Interviewer: The surface this nanobody covers is a patch of beta strands and neighboring loops on a thioesterase from Actinomycetota.

The target sequence is: MGELAERMGVLWHVLTPEHSVASMPVEGNRQPVGLLHGGAHVVLAESMGSMAANLHAGQDRLAMGIEINASHSRSVRSGFVIATCDALHLGSTLATHEIVIRDEEGHRLSTVRMTNIIREAR

The starting nanobody is: QVQLVESGGGMVQPGGSLRLSCAASGFTISDYSTSWVRRAPGKGPEWVSTIGLGGAGINYADSVKGRFTISRDNAKNTLYLQMNSLKPEDTALYYCAAISESGEKIHWGQGTQVTVSS

Modelled complex:
């Protein structure tokens, strides 16, 4: 878990290369008018996609993010958000993941797709 | 029916200890990521500790590391939180929560009150 994700309160619940679940508190991550910051969704999703791609890559290779996109469709003001990360493609050169972020009641808040390129660790 | 029931809360002096229990029924607790979350008066929920699934492992909030220990007894379908060296800032309503492996099912308990006061 990176320093930024730790500061934001990101917490792993399920961690495998093909599927992961993480949570993040709304508190401490709000935009000025009191809603969860749109960028916080992106940091959460990037952290999940990067971790999943690196688990797939293994210890002799490194996954590096090359593209991320997000659409925010619903806001949230308090509590926690729950993100699921699922592999769309796990290749030797590219890994692509979808991250869906929901509120505690299961309402979709954001949809994110992330692509990592896999290279030798040297 | 699916249910999480917390117990073991109470009043304790600073430096004291309590052990919280969270009994699950209607589902198998070891199939879920299980957590303790607390809500102090006038504050939002704060994550305390989790036993995750797969490589997620066991994790603690920095504020409780070294003082609290989460554990689970799968035969009793029960989650525990051993709280030692309690401080007034640990005063809160403590809930357990369970998140399924898919991330699509979330179960909450009703909470048990912990009060740390002289």
């Amino acid at each position: 878990m990176g320093e930024l994700a730790e500061r934001m309160g990101v917490l792993w619940h399920v961690l495998t290369p093909e599927h992961s679940v993480a949570s993040m508190p709304v508190e401490g991550n709000r935009q000025p008018v009191g809603l969860l910051h749109g960028g916080a969704h992106v940091v959460l999703a990037e952290s999940m996609g990067s971790m999943a791609a690196n688990l797939h890559a293994g210890q002799d290779r490194l996954a590096m993010g090359i593209e991320i996109n997000a659409s925010h469709s619903r806001s949230v003001r308090s509590g926690f958000v729950i993100a699921t990360c699922d592999a769309l493609h796990l290749g030797s050169t590219l890994a692509t993941h979808e991250i869906v972020i929901r509120d505690e009641e299961g309402h979709r808040l954001s949809t994110v797709r992330m692509t990592n390129i896999i290279r030798e660790a040297r | 029916q699916v249910q999480l029931v917390e117990s073991g809360g109470g009043m304790v002096q600073p430096g004291g200890s309590l052990r919280l229990s969270c009994a699950a029924s209607g589902f198998t607790i070891s199939d879920y990521s299980t957590s303790w979350v607390r809500r102090a008066p006038g504050k939002g929920p704060e994550w305390v500790s989790t036993i995750g699934l797969g490589g997620a492992g066991i994790n603690y909030a920095d504020s409780v590391k070294g003082r609290f220990t989460i554990s689970r007894d799968n035969a009793k379908n029960t989650l525990y939180l051993q709280m030692n060296s309690l401080k007034p800032e640990d005063t809160a309503l403590y809930y357990c929560a369970a998140i399924s492996e898919s991330g699509e099912k979330i179960h909450w308990g009703q909470g048990t009150q912990v009060t740390v006061s002289s």

How do they meet?

Designer: The structures and all effects on binding come from a model's predictions, not from measurements. Numbering runs sequentially along each chain, with no antibody scheme. The binder's CDR2 loop lies along the target strand from W12 to L15, while S33 in CDR1 and I99 in CDR3 meet target H13. Framework residues cover target L11 and F80, and CDR3 reaches target I82 and E104.

Interviewer: What does the binder mutation S33V do?

Designer: Predicted affinity is far lower. Serine touches and hydrogen-bonds to target H13, whereas the valine design cannot be placed reliably. Losing the hydroxyl is a plausible cause.

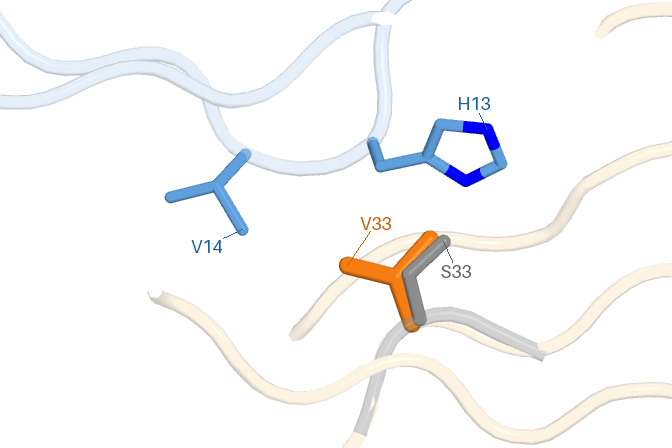
S33V overlaid on the parent pose near target H13 and V14, with the old side chain gray, the new one orange and target residues blue. The close-ups each come from a single predicted structure, whose polar contacts are dashed; only those that persist from model to model count as bonds in the text.

Interviewer: And N59T, in the framework?

Designer: It is predicted to bind much worse. Asparagine rests against target L11. The shorter, branched threonine may fit poorly there, but no dependable complex emerges to show it.

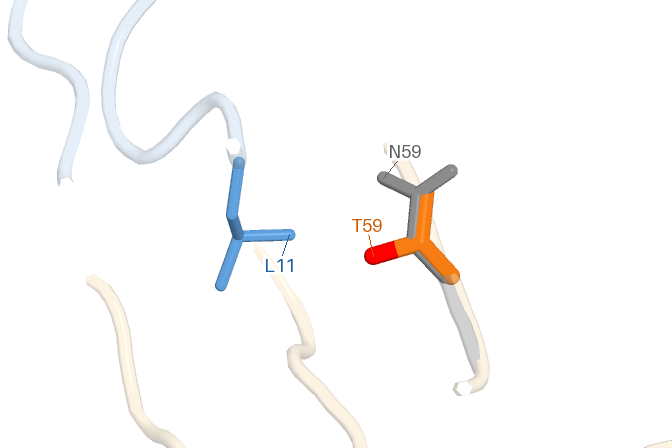
N59T overlaid on the parent pose beside target L11.

Interviewer: What about G54F, in CDR2?

Designer: The modelled interaction gets stronger. Glycine only grazes target L15, while phenylalanine lies against target V14 and T16, probably burying their nonpolar surfaces. Binder W47 and T50 also gain contact with target H13, and N59 hydrogen-bonds to the target W12 backbone, although V37 loses target F80 and I106 loses target E104. G54F joins the parent sequence, the best design so far, on which new mutations are made.

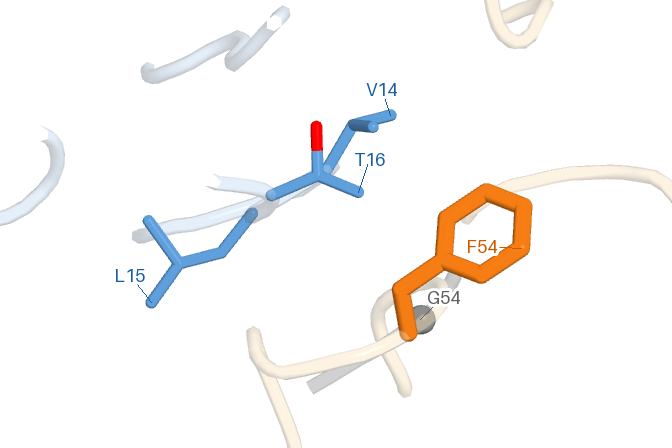
G54F with target V14, L15 and T16.

Interviewer: Suppose that position changes again, with F54E?

Designer: The calculation strongly disfavors it. The ring's contacts with target V14 and T16 disappear. Position 54 now makes a backbone hydrogen bond to target L15, but binder L53 and G55 lose theirs. A charged group seems a poor substitute for the ring.

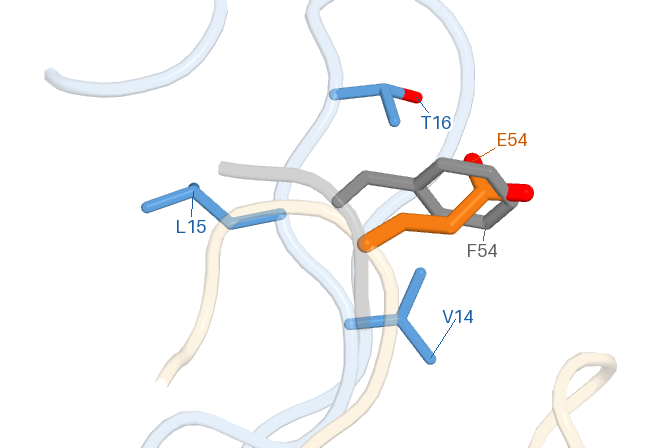
F54E with target V14, L15 and T16.

Interviewer: How does I99M fare, in CDR3?

Designer: Predicted binding is far worse. Isoleucine sits against target H13, and with methionine the binder's placement is uncertain. Both are hydrophobic, so shape may be what matters.

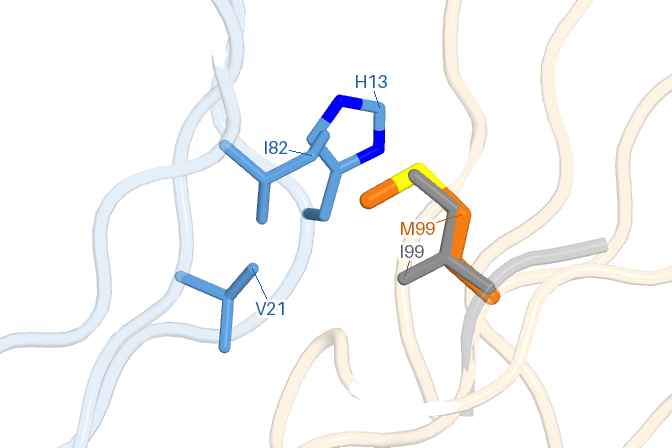
I99M overlaid on the parent pose near target H13, V21 and I82.

Interviewer: And S100W next door?

Designer: Predicted affinity falls sharply. Serine only brushes target V14, and the tryptophan design has no reliable arrangement. Its bulk may disturb CDR3.

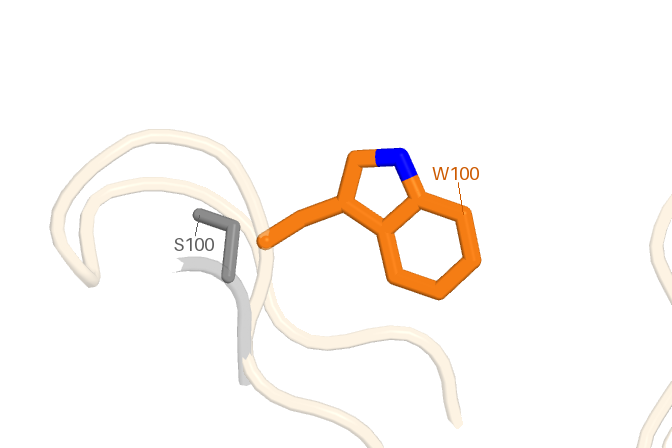
S100W overlaid on the parent pose, with no target residue near enough to draw.

Interviewer: What happens with E101N?

Designer: The modelled interaction gets much weaker. The backbone of binder E101 hydrogen-bonds to target H19. With asparagine, the binder docks differently, and this residue bonds to target V10 and W12 instead. Since the original bond uses the backbone, it doesn't explain why the side chain matters.

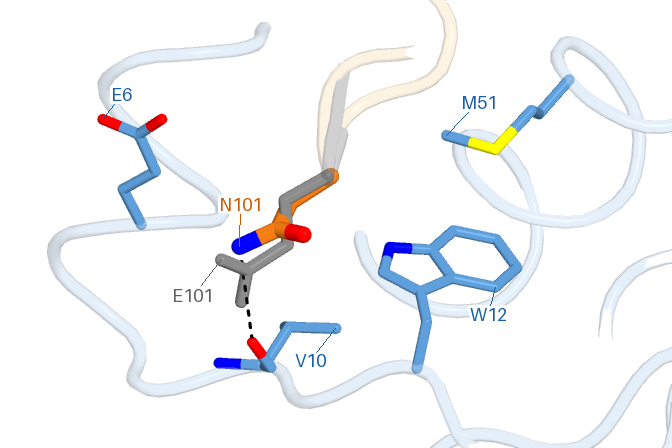
E101N, with the parent overlaid on the new pose, near target E6, V10, W12 and M51.

Interviewer: Back in CDR2, what about F54N?

Designer: It is predicted to bind far worse. Like glutamate, asparagine gives up target V14 and T16 and bonds to the target L15 backbone in place of binder L53 and G55. It is neutral, so the missing ring explains both results better than charge does.

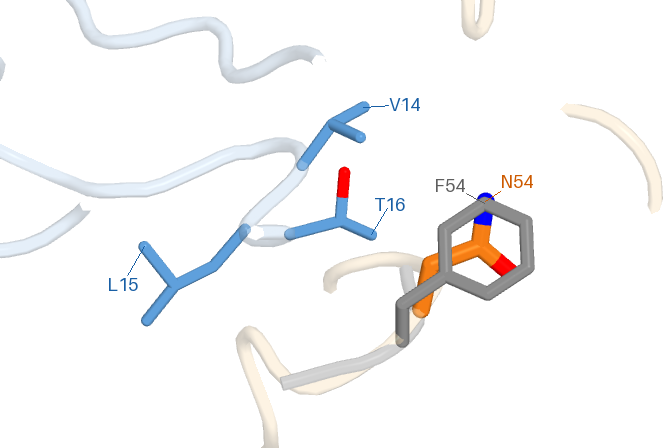
F54N with target V14, L15 and T16.

Interviewer: And I99N?

Designer: That is heavily disfavored by the calculation. The binder shifts, and instead of resting on target H13, this residue only skims target W12, L15 and M51. A polar amide probably cannot replace isoleucine's fit.

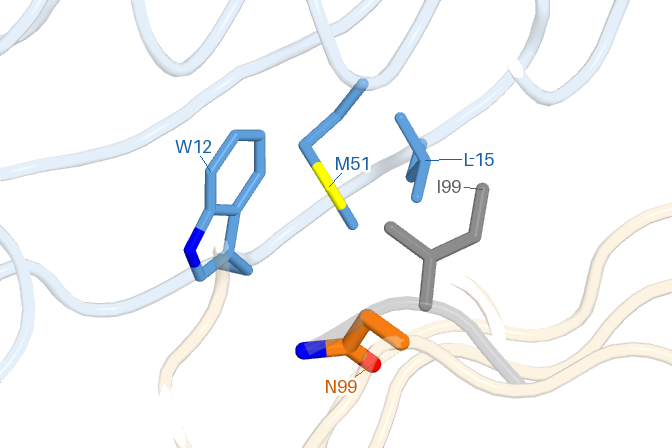
I99N, with the parent overlaid on the new pose, near target W12, L15 and M51.

Interviewer: What does A56L do in CDR2?

Designer: Predicted affinity is much lower. Alanine nestles against target W12, H13 and V14, while leucine leaves the docking uncertain. There may be too little room for it.

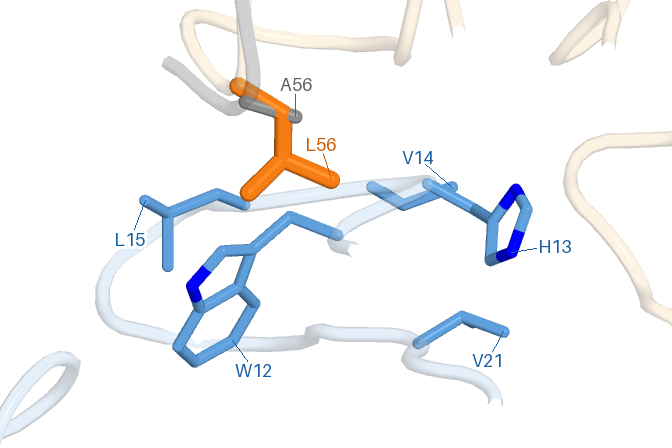
A56L overlaid on the parent pose near target W12 through L15 and V21.

Interviewer: How about G103F, in CDR3?

Designer: Modelled binding gets far weaker. Glycine lightly touches target V21, I82 and T84, and phenylalanine gives no trustworthy complex. The ring may crowd that surface, or the loop may need glycine's flexibility.

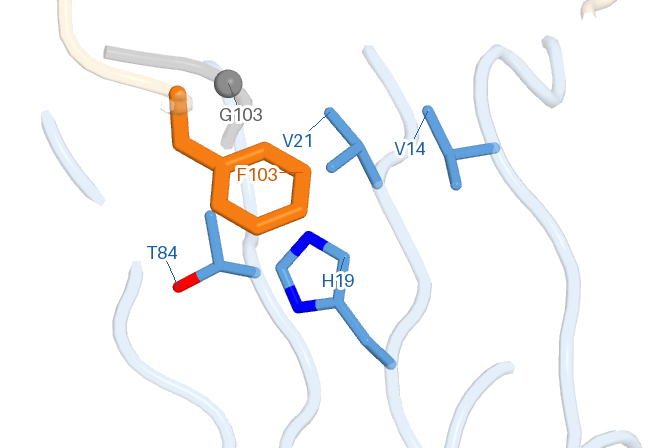
G103F overlaid on the parent pose near target V14, H19, V21 and T84.

Interviewer: And G52A, in CDR2?

Designer: This design is predicted to bind better. Glycine hardly reaches target W12 and H13, whereas alanine's methyl settles against H13, plausibly filling a small gap. Binder V37, E101 and K105 gain contacts with target F80, V14 and E105, respectively, while binder P45 and W47 lose some of theirs. The parent sequence now carries G52A+G54F.

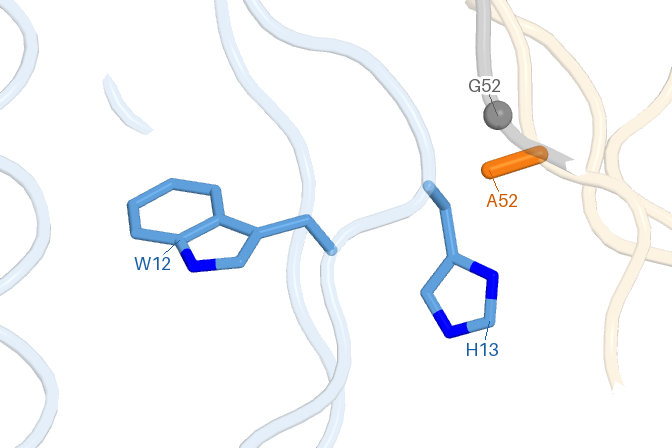
G52A with target W12 and H13.

Interviewer: What comes of K105N, in CDR3?

Designer: The calculation disfavors it by a wide margin. Lysine lies against target E105, and the asparagine design cannot be positioned with confidence. Lysine's reach and positive charge probably suit that acidic loop.

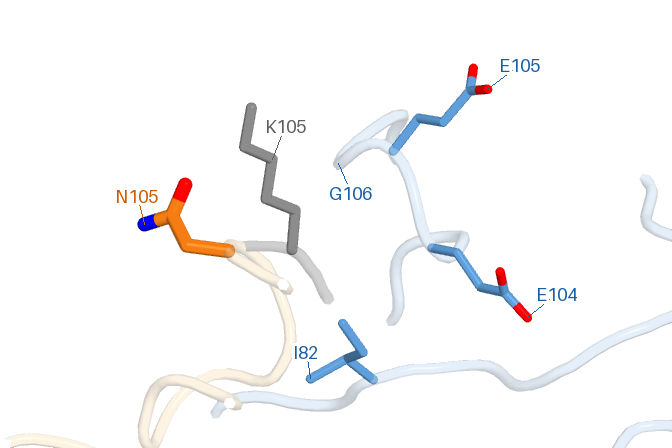
K105N overlaid on the parent pose near target I82, E104, E105 and G106.

Interviewer: And G55M, in CDR2?

Designer: Predicted affinity is higher. In the current parent sequence, this glycine has no consistent contact. Methionine touches target L15 and the helix residue L55, and both it and binder L53 form backbone hydrogen bonds with target L15. Its flexible hydrophobic chain may anchor the loop against the two target leucines. G55M is carried forward.

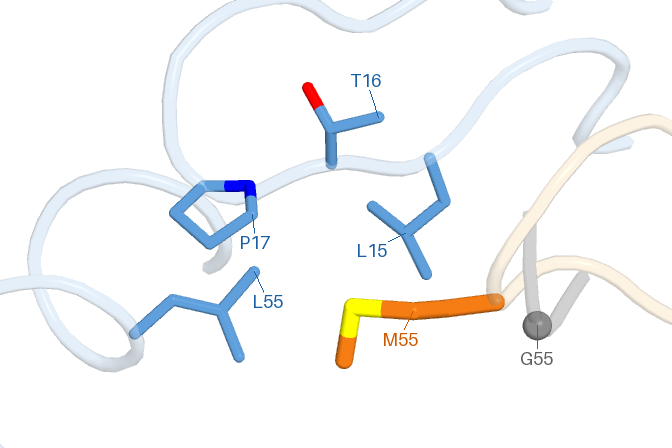
G55M with target L15, T16, P17 and L55.

Interviewer: What about I106K, in CDR3?

Designer: It is predicted to bind much worse. Isoleucine contacts target I82 and E104 and shares a backbone hydrogen bond with the latter. Lysine yields no dependable placement, suggesting that nonpolar fit matters more here than pairing charges.

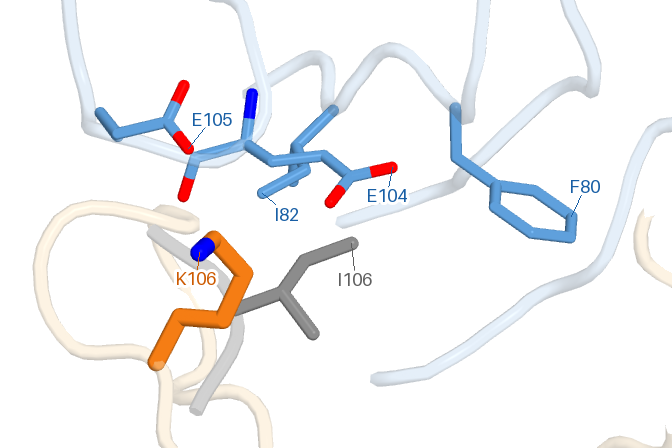
I106K overlaid on the parent pose near target F80, I82, E104 and E105.

Interviewer: And E104D, in the binder's own CDR3?

Designer: Predicted affinity is about the same. Either acid only skirts target I82 and the loop around D103, so length seems to matter little. The parent sequence keeps glutamate.

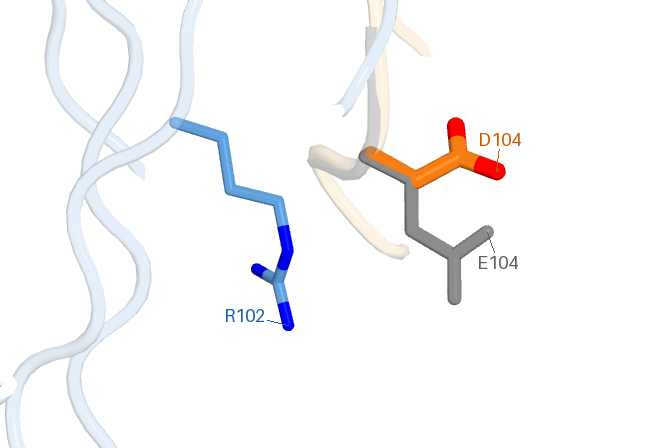
Binder E104D beside target R102.

Interviewer: How does S100E fare?

Designer: The modelled interaction weakens greatly. Serine's faint touch on target V14 goes, and glutamate finds no lasting partner. That hardly explains the drop, though as with tryptophan, a larger residue may upset the loop.

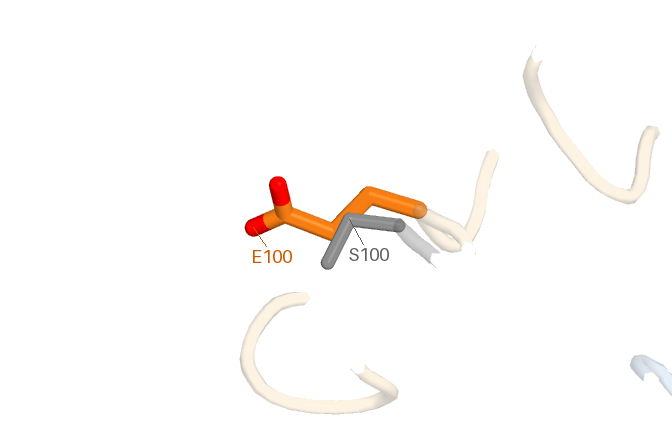
S100E, with no target residue near enough to draw.

Interviewer: What does I106H do?

Designer: Predicted binding is far worse. Histidine still touches target I82 and E104, and bonds to that glutamate's backbone, but the backbone-to-backbone link is gone. Binder V37 and K105 lose target F80 and E105, and binder W108 loses its hydrogen bond to target E104. Isoleucine may seat this whole region better than a polar residue can.

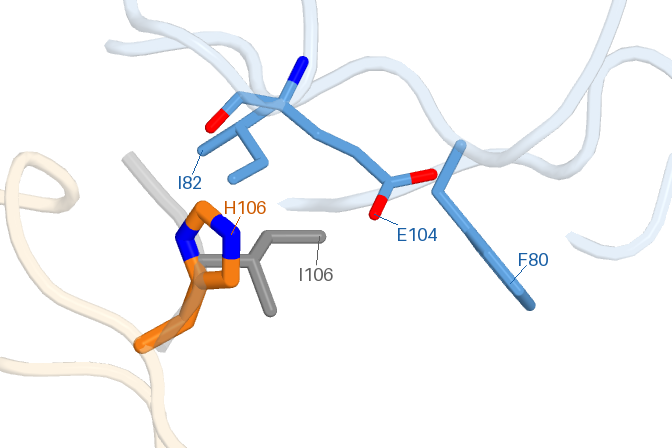
I106H with target F80, I82 and E104.

Interviewer: And I99L?

Designer: Predicted affinity is lower. Leucine keeps target H13 and adds V21 and I82. However, binder I106 loses target I82 and its backbone bond to target E104, and binder K105 loses target E105. The changed branching may gain local contact at its neighbors' expense.

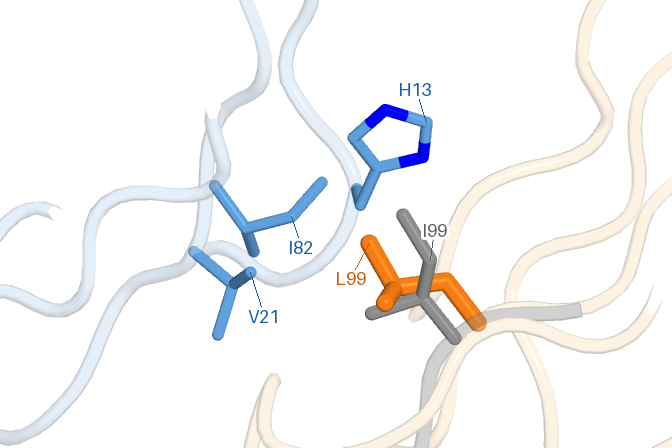
I99L with target H13, V21 and I82.

Interviewer: Which design comes out best overall?

Designer: G52A+G54F+G55M, which is predicted to bind far better than the start and has a confidently modelled interface.

Its sequence is: QVQLVESGGGMVQPGGSLRLSCAASGFTISDYSTSWVRRAPGKGPEWVSTIALFMAGINYADSVKGRFTISRDNAKNTLYLQMNSLKPEDTALYYCAAISESGEKIHWGQGTQVTVSS

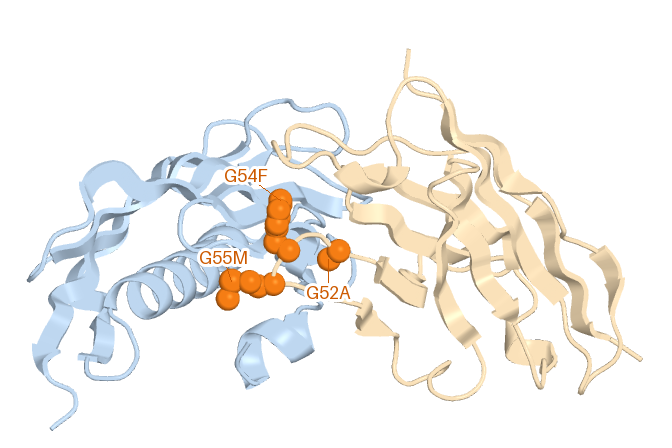
The final complex, with the target pale blue, the binder pale orange and the G52A+G54F+G55M side chains as orange spheres.

Interviewer: So what does this target want from a binder?

Designer: The predictions favor a CDR2 that hydrogen-bonds to the backbone of target H13 and L15 and carries nonpolar side chains sized to each site. That means alanine at 52 and 56, phenylalanine at 54 over target V14 and T16, and methionine at 55 against target L15 and L55. They also favor binder S33 and I99 around target H13, I106 against target I82 and E104, and K105 beside target E105, with the framework covering target L11 and F80.

They disfavor polar replacements at binder 54, 99 and 106, extra bulk at 56, 100 and 103, and even similar hydrophobic residues at 99. Binder N59 and E101 are best kept, on the evidence of one substitution each, while binder 104 accepts either acid.